# Designing an antibody Fv against a DUF2188 domain-containing protein

The target was a DUF2188 domain-containing protein from Mycoplasmatota: MSALDKKNEKKVTVWHVTPKGDVWQVKGSGALRATKIFNTQKEAIDYANELSKRNSGSVLIHRTTGEVRASINNKNKAKAK

The starting Fv, numbered sequentially along its heavy (H:) and light (L:) chains, was: VH: QVQLQESGPGLVKPSETLSLTCTVSGFTLSNYFIHWVRQAPGKGLEWLGVIHTGGTTTYNTPFTSRLTISVDTSKNQFSLKLSSVTAADTAVYYCARERSTTLDHWGQGTLVTVSS VL: EIVLTQSPDFQSVTPKEKVTITCRASQSVYKYLHWYQQKPDQSPKLLIKHASTLQSGIPSRFSGSGSGTDFTLTINSLEAEDAATYYCQQALIEPSTFGQGTKLEIK

The two are predicted to dock like this:
Amino acid sequence: MSALDKKNEKKVTVWHVTPKGDVWQVKGSGALRATKIFNTQKEAIDYANELSKRNSGSVLIHRTTGEVRASINNKNKAKAK
Amino acid sequence: QVQLQESGPGLVKPSETLSLTCTVSGFTLSNYFIHWVRQAPGKGLEWLGVIHTGGTTTYNTPFTSRLTISVDTSKNQFSLKLSSVTAADTAVYYCARERSTTLDHWGQGTLVTVSS
Amino acid sequence: EIVLTQSPDFQSVTPKEKVTITCRASQSVYKYLHWYQQKPDQSPKLLIKHASTLQSGIPSRFSGSGSGTDFTLTINSLEAEDAATYYCQQALIEPSTFGQGTKLEIK
């Protein structure tokens, strides 16, 4: 494991769903690179939300202007099992 | 105070382009998003798209090839153009202001009839 | 696409009765569910925002509840002017979607 890989193991509690051109990226707060890219907003939100549930975190959903238009708060909600 | 008013031709021929304007007043345009929603006679509400004064847009999927939403901030006007219209595009067209994801103010609506 | 299914499609009601309208989403929209009233020949009017918050100027006989996938609009003691069509809207995911509407008529 490289030092960069170990940094990626830090607990990320906020995920950003952001449009980039024709695609949607999911990126952990403070990360340099997107965690994953999707063709639709729905796919990106679903993925970010699953990460948020597993880590008792939240999702910030951005408009193309950069403005946060909506958020999902899963703090205090751990996924069962 | 907050006002939105749609305007445009009431009758459009098939295959032509439907063009509407939404003139707004009573709020600072750059702080809000403007949505377009339509309603075919006797039917429900259909979301078309959203725009900000910076010109960025999001369109409903079925309309991405035919719909253009734009803004002219010097005139306090938002515009909608829908190309290649058919009878299925006959509807009342609304513009509405978004606040915290809600559409809190709506124009009166304008009926556009597509007929041969 | 998130589908919103309202129930009932139509209801004929007597003044002063309690009316309940439901909206079910095909996936969770959390609290990003709004209710609108549309009277004949008028534009829609915002009634309830974020599932349960009453919009300013709306009579307190209107209320909303629910989160996730199941939402309810309630009119306590219906008045004649409440004859209208009611729509739910999800605003979590763009493109936004509306329910098919619930028409209330007065007997």

Every structure and binding outcome here came from prediction, and none was measured.

## The loops around target R63, T64 and R69

The first variant combined T to P at position H:56, E to D at H:98, L to R at L:92 and I to N at L:93. Its predicted effect, relative to the starting design, was to reduce binding greatly. Originally, H:T56 hydrogen-bonded to target T64, H:E98 formed a salt bridge with target R63, and L:L92 and L:I93 lay against target I72 and I45 respectively. The variant could not be placed reliably, and no single substitution could be blamed.

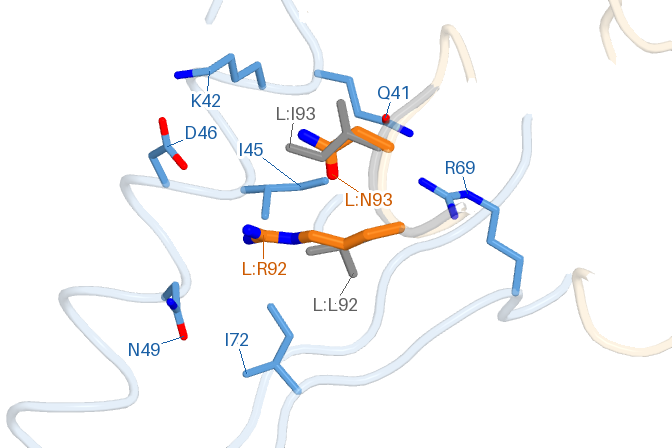
L to R at L:92 and I to N at L:93 are overlaid on the earlier pose near target I45 and I72, with old side chains gray, new ones orange and target residues blue. Here and below, any dashes link polar atoms that lie close in one sampled model; only those that persist from model to model count as bonds in the text.

On its own, T to I at position H:56 decreased predicted affinity. Threonine had both touched target T64 and hydrogen-bonded to it. The new complex was too uncertain to interpret, but isoleucine is larger and has no hydroxyl, which probably suited this polar spot poorly.

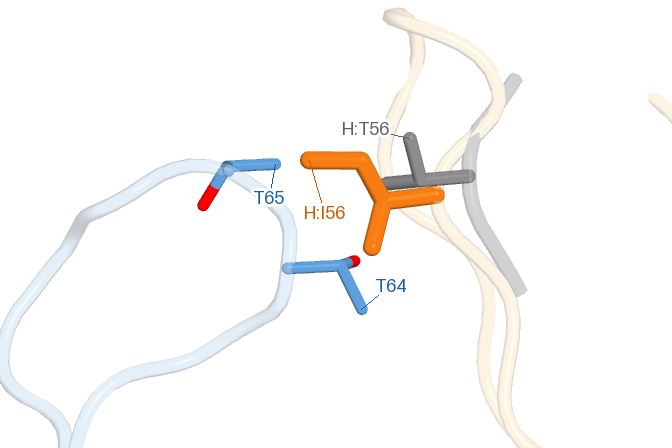
T to I at H:56 is overlaid on the earlier pose beside target T64 and T65.

Together, F to D at position H:33, E to Y at H:98, Y to N at L:32 and L to Q at L:92 were expected to make binding much weaker. No dependable arrangement emerged. The original heavy-chain pair had held target R63, while L:Y32 and L:L92 had covered target A70 and I72, so two patches may have been disturbed at once.

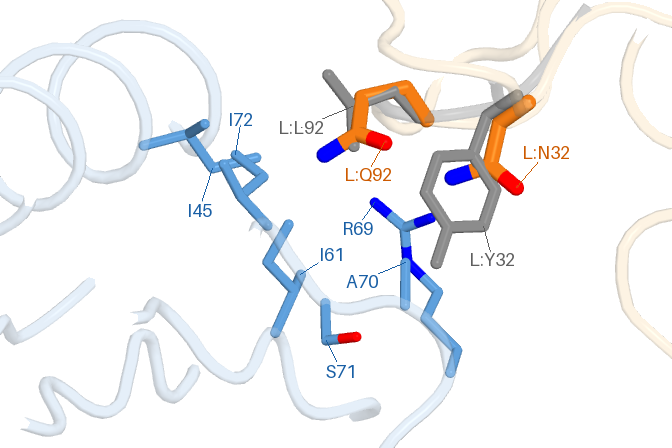
L to Q at L:92 and Y to N at L:32 are overlaid on the earlier pose near target A70 and I72.

What E to Q at position L:94 did to modelled binding was reduce it sharply. The glutamate had formed salt bridges with target R63 and R69, and its backbone had hydrogen-bonded to target Q41. Glutamine keeps the shape without the charge, suggesting that charge mattered in this starting interface, although the variant's own contacts were unresolved.

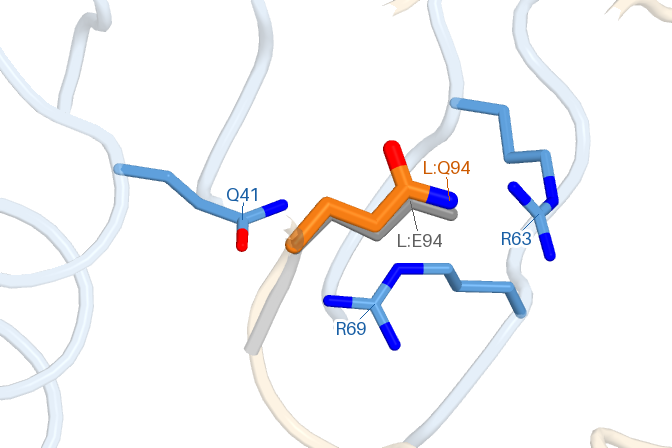
E to Q at L:94 is overlaid on the earlier pose among target Q41, R63 and R69.

Within CDR-H3, T to R at position H:101 greatly decreased computed affinity. Threonine had only grazed target R69. A long, positive side chain there might have crowded or repelled that arginine, though there was no trustworthy structure to check.

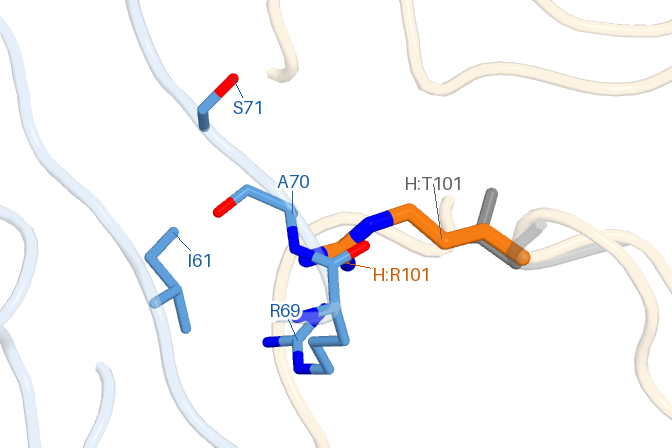
T to R at H:101 is overlaid on the earlier pose near target I61 and R69.

With F to R at position H:33, Y to W at L:30, A to E at L:91 and L to Q at L:92, there was reason to expect much weaker binding. H:F33 had rested on target R63, L:Y30 had hydrogen-bonded to target N49, and the backbones of L:A91 and L:L92 had bonded to target R69. The variant's placement was uncertain, and the effects of new charges and altered packing could not be separated.

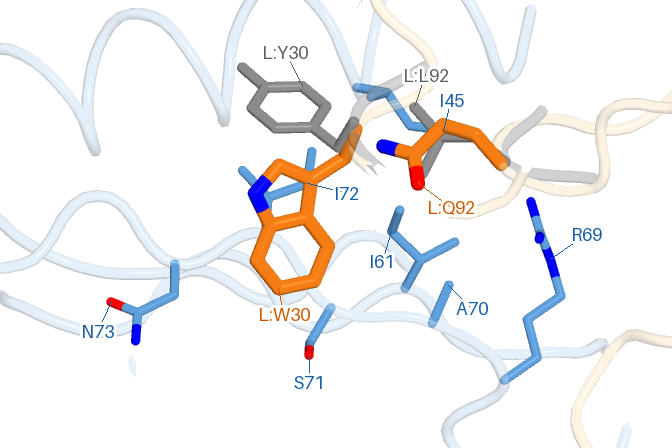
L to Q at L:92 and Y to W at L:30 are overlaid on the earlier pose near target R69 and I72.

The T to D variant at position H:101 reduced predicted binding relative to the running best, still the starting design. Threonine's glancing contact with target R69 might suggest room for a salt bridge, but aspartate gave no convincing complex. Both charges had now fared worse here, so the cost may have lain in stripping water from a charged group.

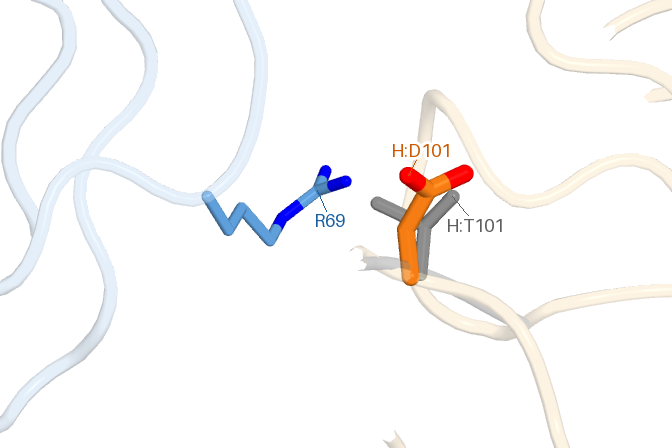
T to D at H:101 is overlaid on the earlier pose beside target R69.

Combining F to N at position H:33, V to I at H:50, T to L at H:101 and Y to R at L:30 decreased modelled affinity. H:V50 and H:T101 had merely brushed the target, whereas the rings of H:F33 and L:Y30 had lain against target R63 and I72. Losing those rings was a plausible cause, but neither change was isolated and the new geometry remained unclear.

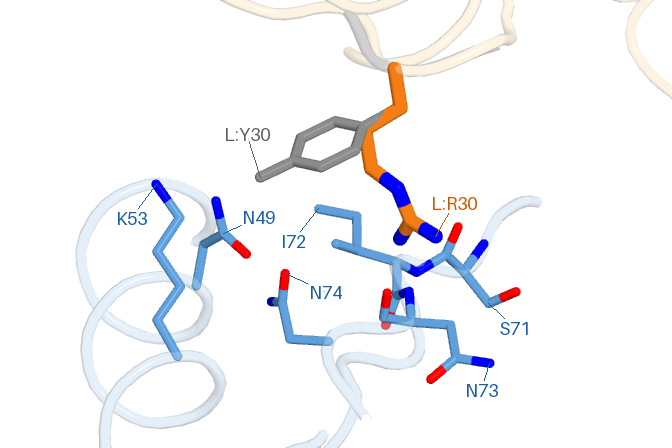
Y to R at L:30 is overlaid on the earlier pose near target N49, K53 and I72.

## CDR-H1 and CDR-H2 along the target loop

There was reason to expect that F to W at position H:33 made binding stronger. Phenylalanine had contacted only target R63. Tryptophan kept that contact, reached target T65 and hydrogen-bonded to target E67. Its broader ring system and indole NH probably explained the gain, and this variant became the running best.

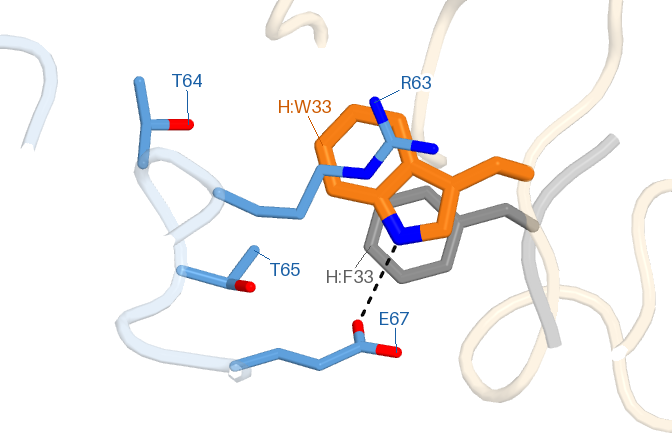
F to W at H:33 is shown with target R63, T65 and E67.

The T to S variant at position H:56 improved predicted binding and was carried forward. Serine touched and hydrogen-bonded to target T64 just as threonine had, so the contacts did not explain the difference. Taken with the isoleucine result, it suggested a preference for a small, polar side chain.

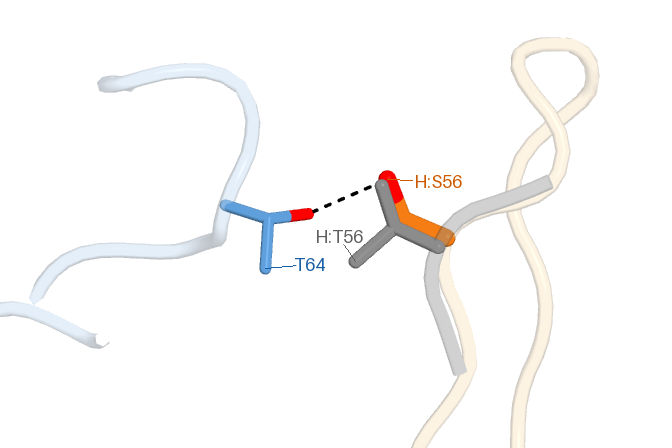
T to S at H:56 is shown beside target T64.

## The light chain against the target helix and strand

Together, Y to S at position H:32, T to P at H:57, I to F at L:93 and P to L at L:95 increased computed affinity, and all four entered the running best. L:F93 retained isoleucine's packing against target K42 and I45 and added a backbone hydrogen bond to target R69. L:L95 newly grazed target Q41, while neither heavy-chain position made lasting contact before or after.

Elsewhere, H:N31 replaced H:W33 as the hydrogen-bond partner of target E67, H:T101 settled against target R69, and H:S56 lost its contacts with target T64. No single substitution could be credited with the gain.

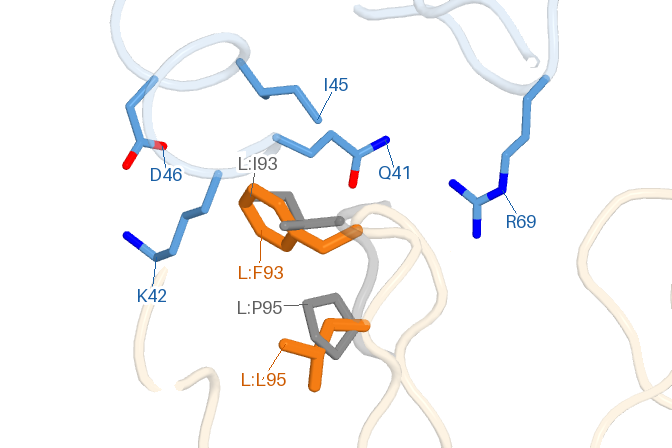
I to F at L:93 and P to L at L:95 are shown with target Q41, K42, I45 and R69.

F to Q at position L:93 was expected to make binding much weaker. Glutamine preserved the contact with target K42 and the backbone bond to target R69, but no longer packed against target I45. This pointed to hydrophobic contact with the helix as an important job of this side chain.

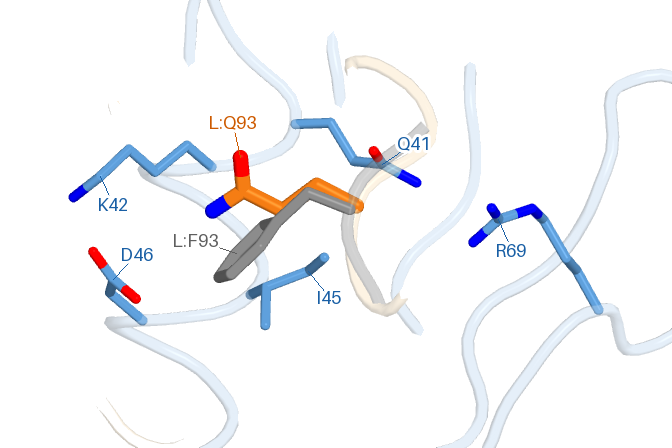
F to Q at L:93 is shown with target K42, I45 and R69.

What E to N at position L:94 did to predicted binding was essentially nothing, and the running best stood. Asparagine kept the backbone bond to target Q41 and packed against that residue, while L:I2 gained contact with target K42. By this stage the glutamate no longer showed its original salt bridges, which may explain why removing its charge had been costly earlier but was tolerated now.

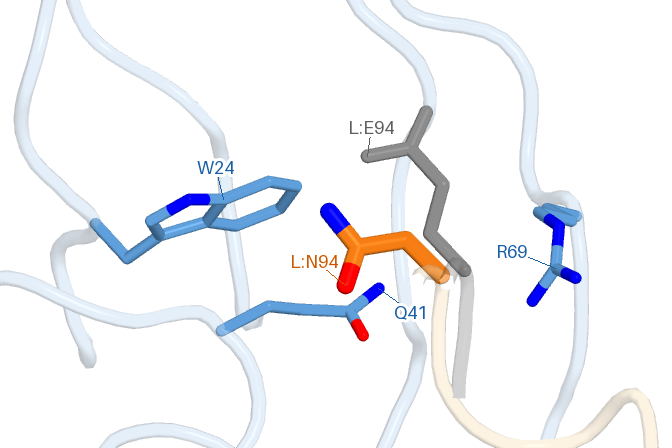
E to N at L:94 is shown with target W24, Q41 and R69.

E to L at position L:94 did not appreciably alter modelled affinity and was not kept. Leucine added packing against target W24 and R69, but L:F93 lost its backbone bond to target R69, perhaps an even trade. The bond from L:94 to target Q41 survived again, as a backbone interaction can when the side chain changes.

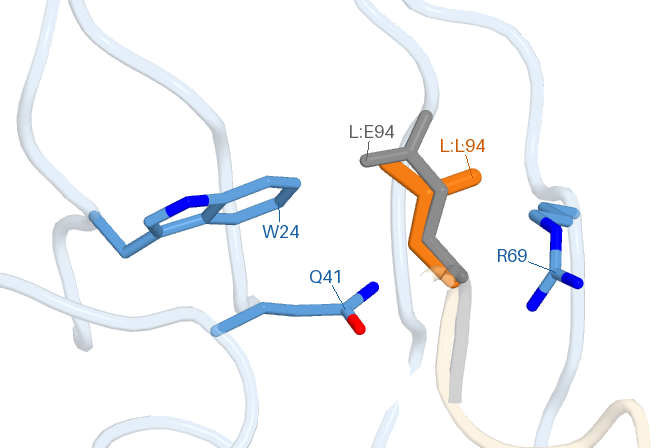
E to L at L:94 is shown with target W24, Q41 and R69.

With E to R at position H:98, Y to L at L:30, L to T at L:92 and F to Y at L:93, there was reason to expect far weaker binding. Arginine put a positive charge where glutamate had paired with target R63, and the other substitutions altered side chains covering target I45 and I72. Either could have hurt, but the modelled complex was too doubtful to tell.

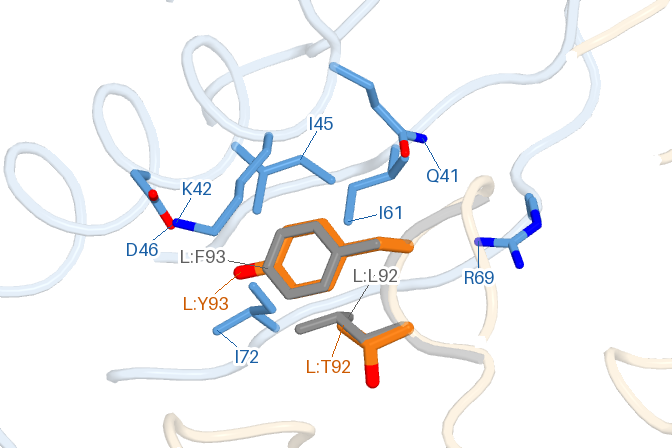
F to Y at L:93 and L to T at L:92 are overlaid on the earlier pose near target I45 and I72.

The Y to F variant at position L:32 sharply reduced predicted binding. Tyrosine had lain on target A70 and hydrogen-bonded to the backbone of target S71. Phenylalanine touched target A70 and I72 but lacked that bond, and the binder shifted. Hydrogen bonds from H:N31, L:Q27 and L:Y30 to target E67, D46 and N49 respectively disappeared, although L:Q27 and L:Y30 found other contacts on the helix. One hydroxyl thus appeared to help align the whole interface.

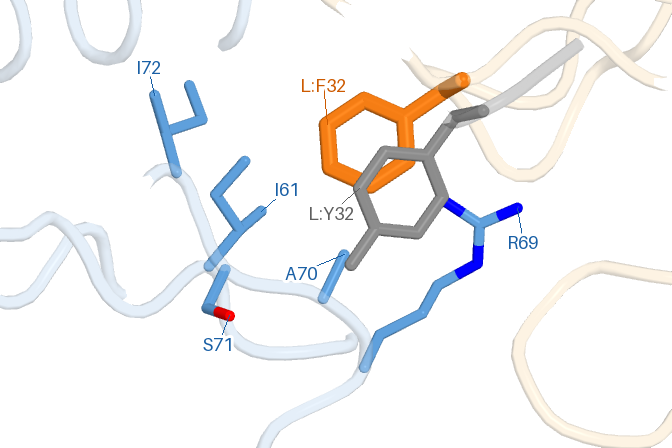
Y to F at L:32 is shown with target A70, S71 and I72.

Within CDR-L3, F to D at position L:93 greatly decreased computed affinity. Aspartate gave up the packing against target K42 and I45 and only skimmed target Q41 and R69. L:L92 also left target I72 and L:Q27 lost its bond to target D46, and new contacts from L:I2 and L:Y30 evidently did not compensate. Like glutamine, aspartate seemed too polar to cover this patch, despite the nearby lysine.

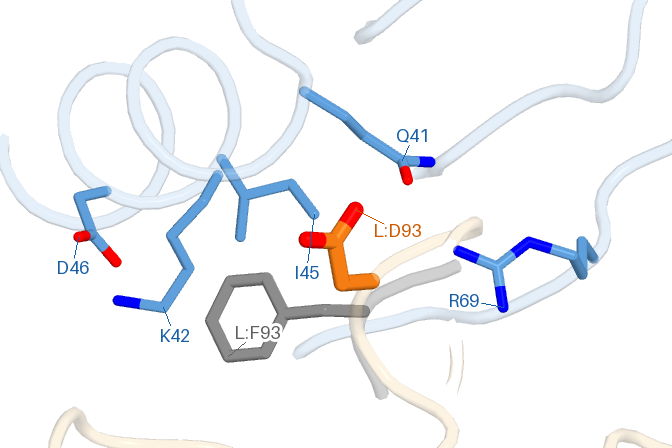
F to D at L:93 is shown with target K42, I45 and D46.

L to I at position L:95 was expected to make binding neither stronger nor weaker, and leucine stayed. Both isomers made only marginal contact with target Q41, so their different branching probably mattered little.

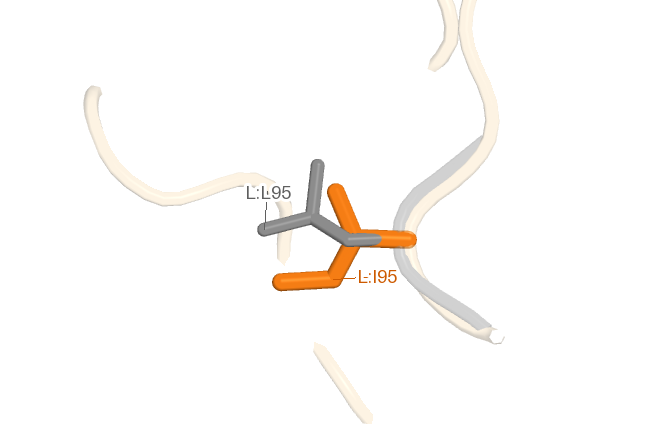
L to I at L:95 is shown, with no target residue close enough to draw.

## The interface as a whole

The best design overall carried H:S32, H:W33, H:S56, H:P57, L:F93 and L:L95, and was predicted to bind far better than the start, with a confidently modelled interface: VH: QVQLQESGPGLVKPSETLSLTCTVSGFTLSNSWIHWVRQAPGKGLEWLGVIHTGGSPTYNTPFTSRLTISVDTSKNQFSLKLSSVTAADTAVYYCARERSTTLDHWGQGTLVTVSS VL: EIVLTQSPDFQSVTPKEKVTITCRASQSVYKYLHWYQQKPDQSPKLLIKHASTLQSGIPSRFSGSGSGTDFTLTINSLEAEDAATYYCQQALFELSTFGQGTKLEIK

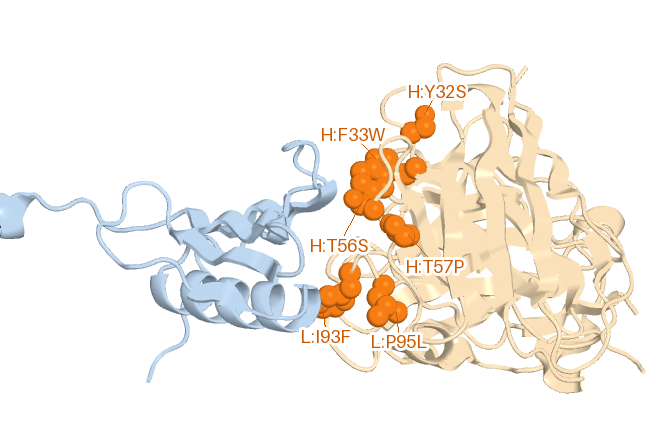
The final complex is shown with the target pale blue, the binder pale orange and side chains that differ from the start as orange spheres.

The predictions favored a light chain that covered the target's hydrophobic residues, with phenylalanine at L:93 against target I45, and L:L92 and L:Y30 against target I72. They favored tyrosine at L:32 for its bond to the target S71 backbone, and a CDR-L3 backbone that bonded to target R69 and Q41. On the heavy chain, they favored tryptophan at H:33 and acidic H:E98 around target R63, with a small polar residue at H:56. The case for L:L92, L:Y30 and H:E98 was less direct, since none was changed alone.

The changes to avoid, by these predictions, were glutamine or aspartate at L:93, loss of the L:32 hydroxyl, isoleucine at H:56 and either charge at H:101. L:95 accepted a similar hydrophobic residue, whereas L:94 tolerated neutral replacements only in the later design, where its salt bridges were already absent.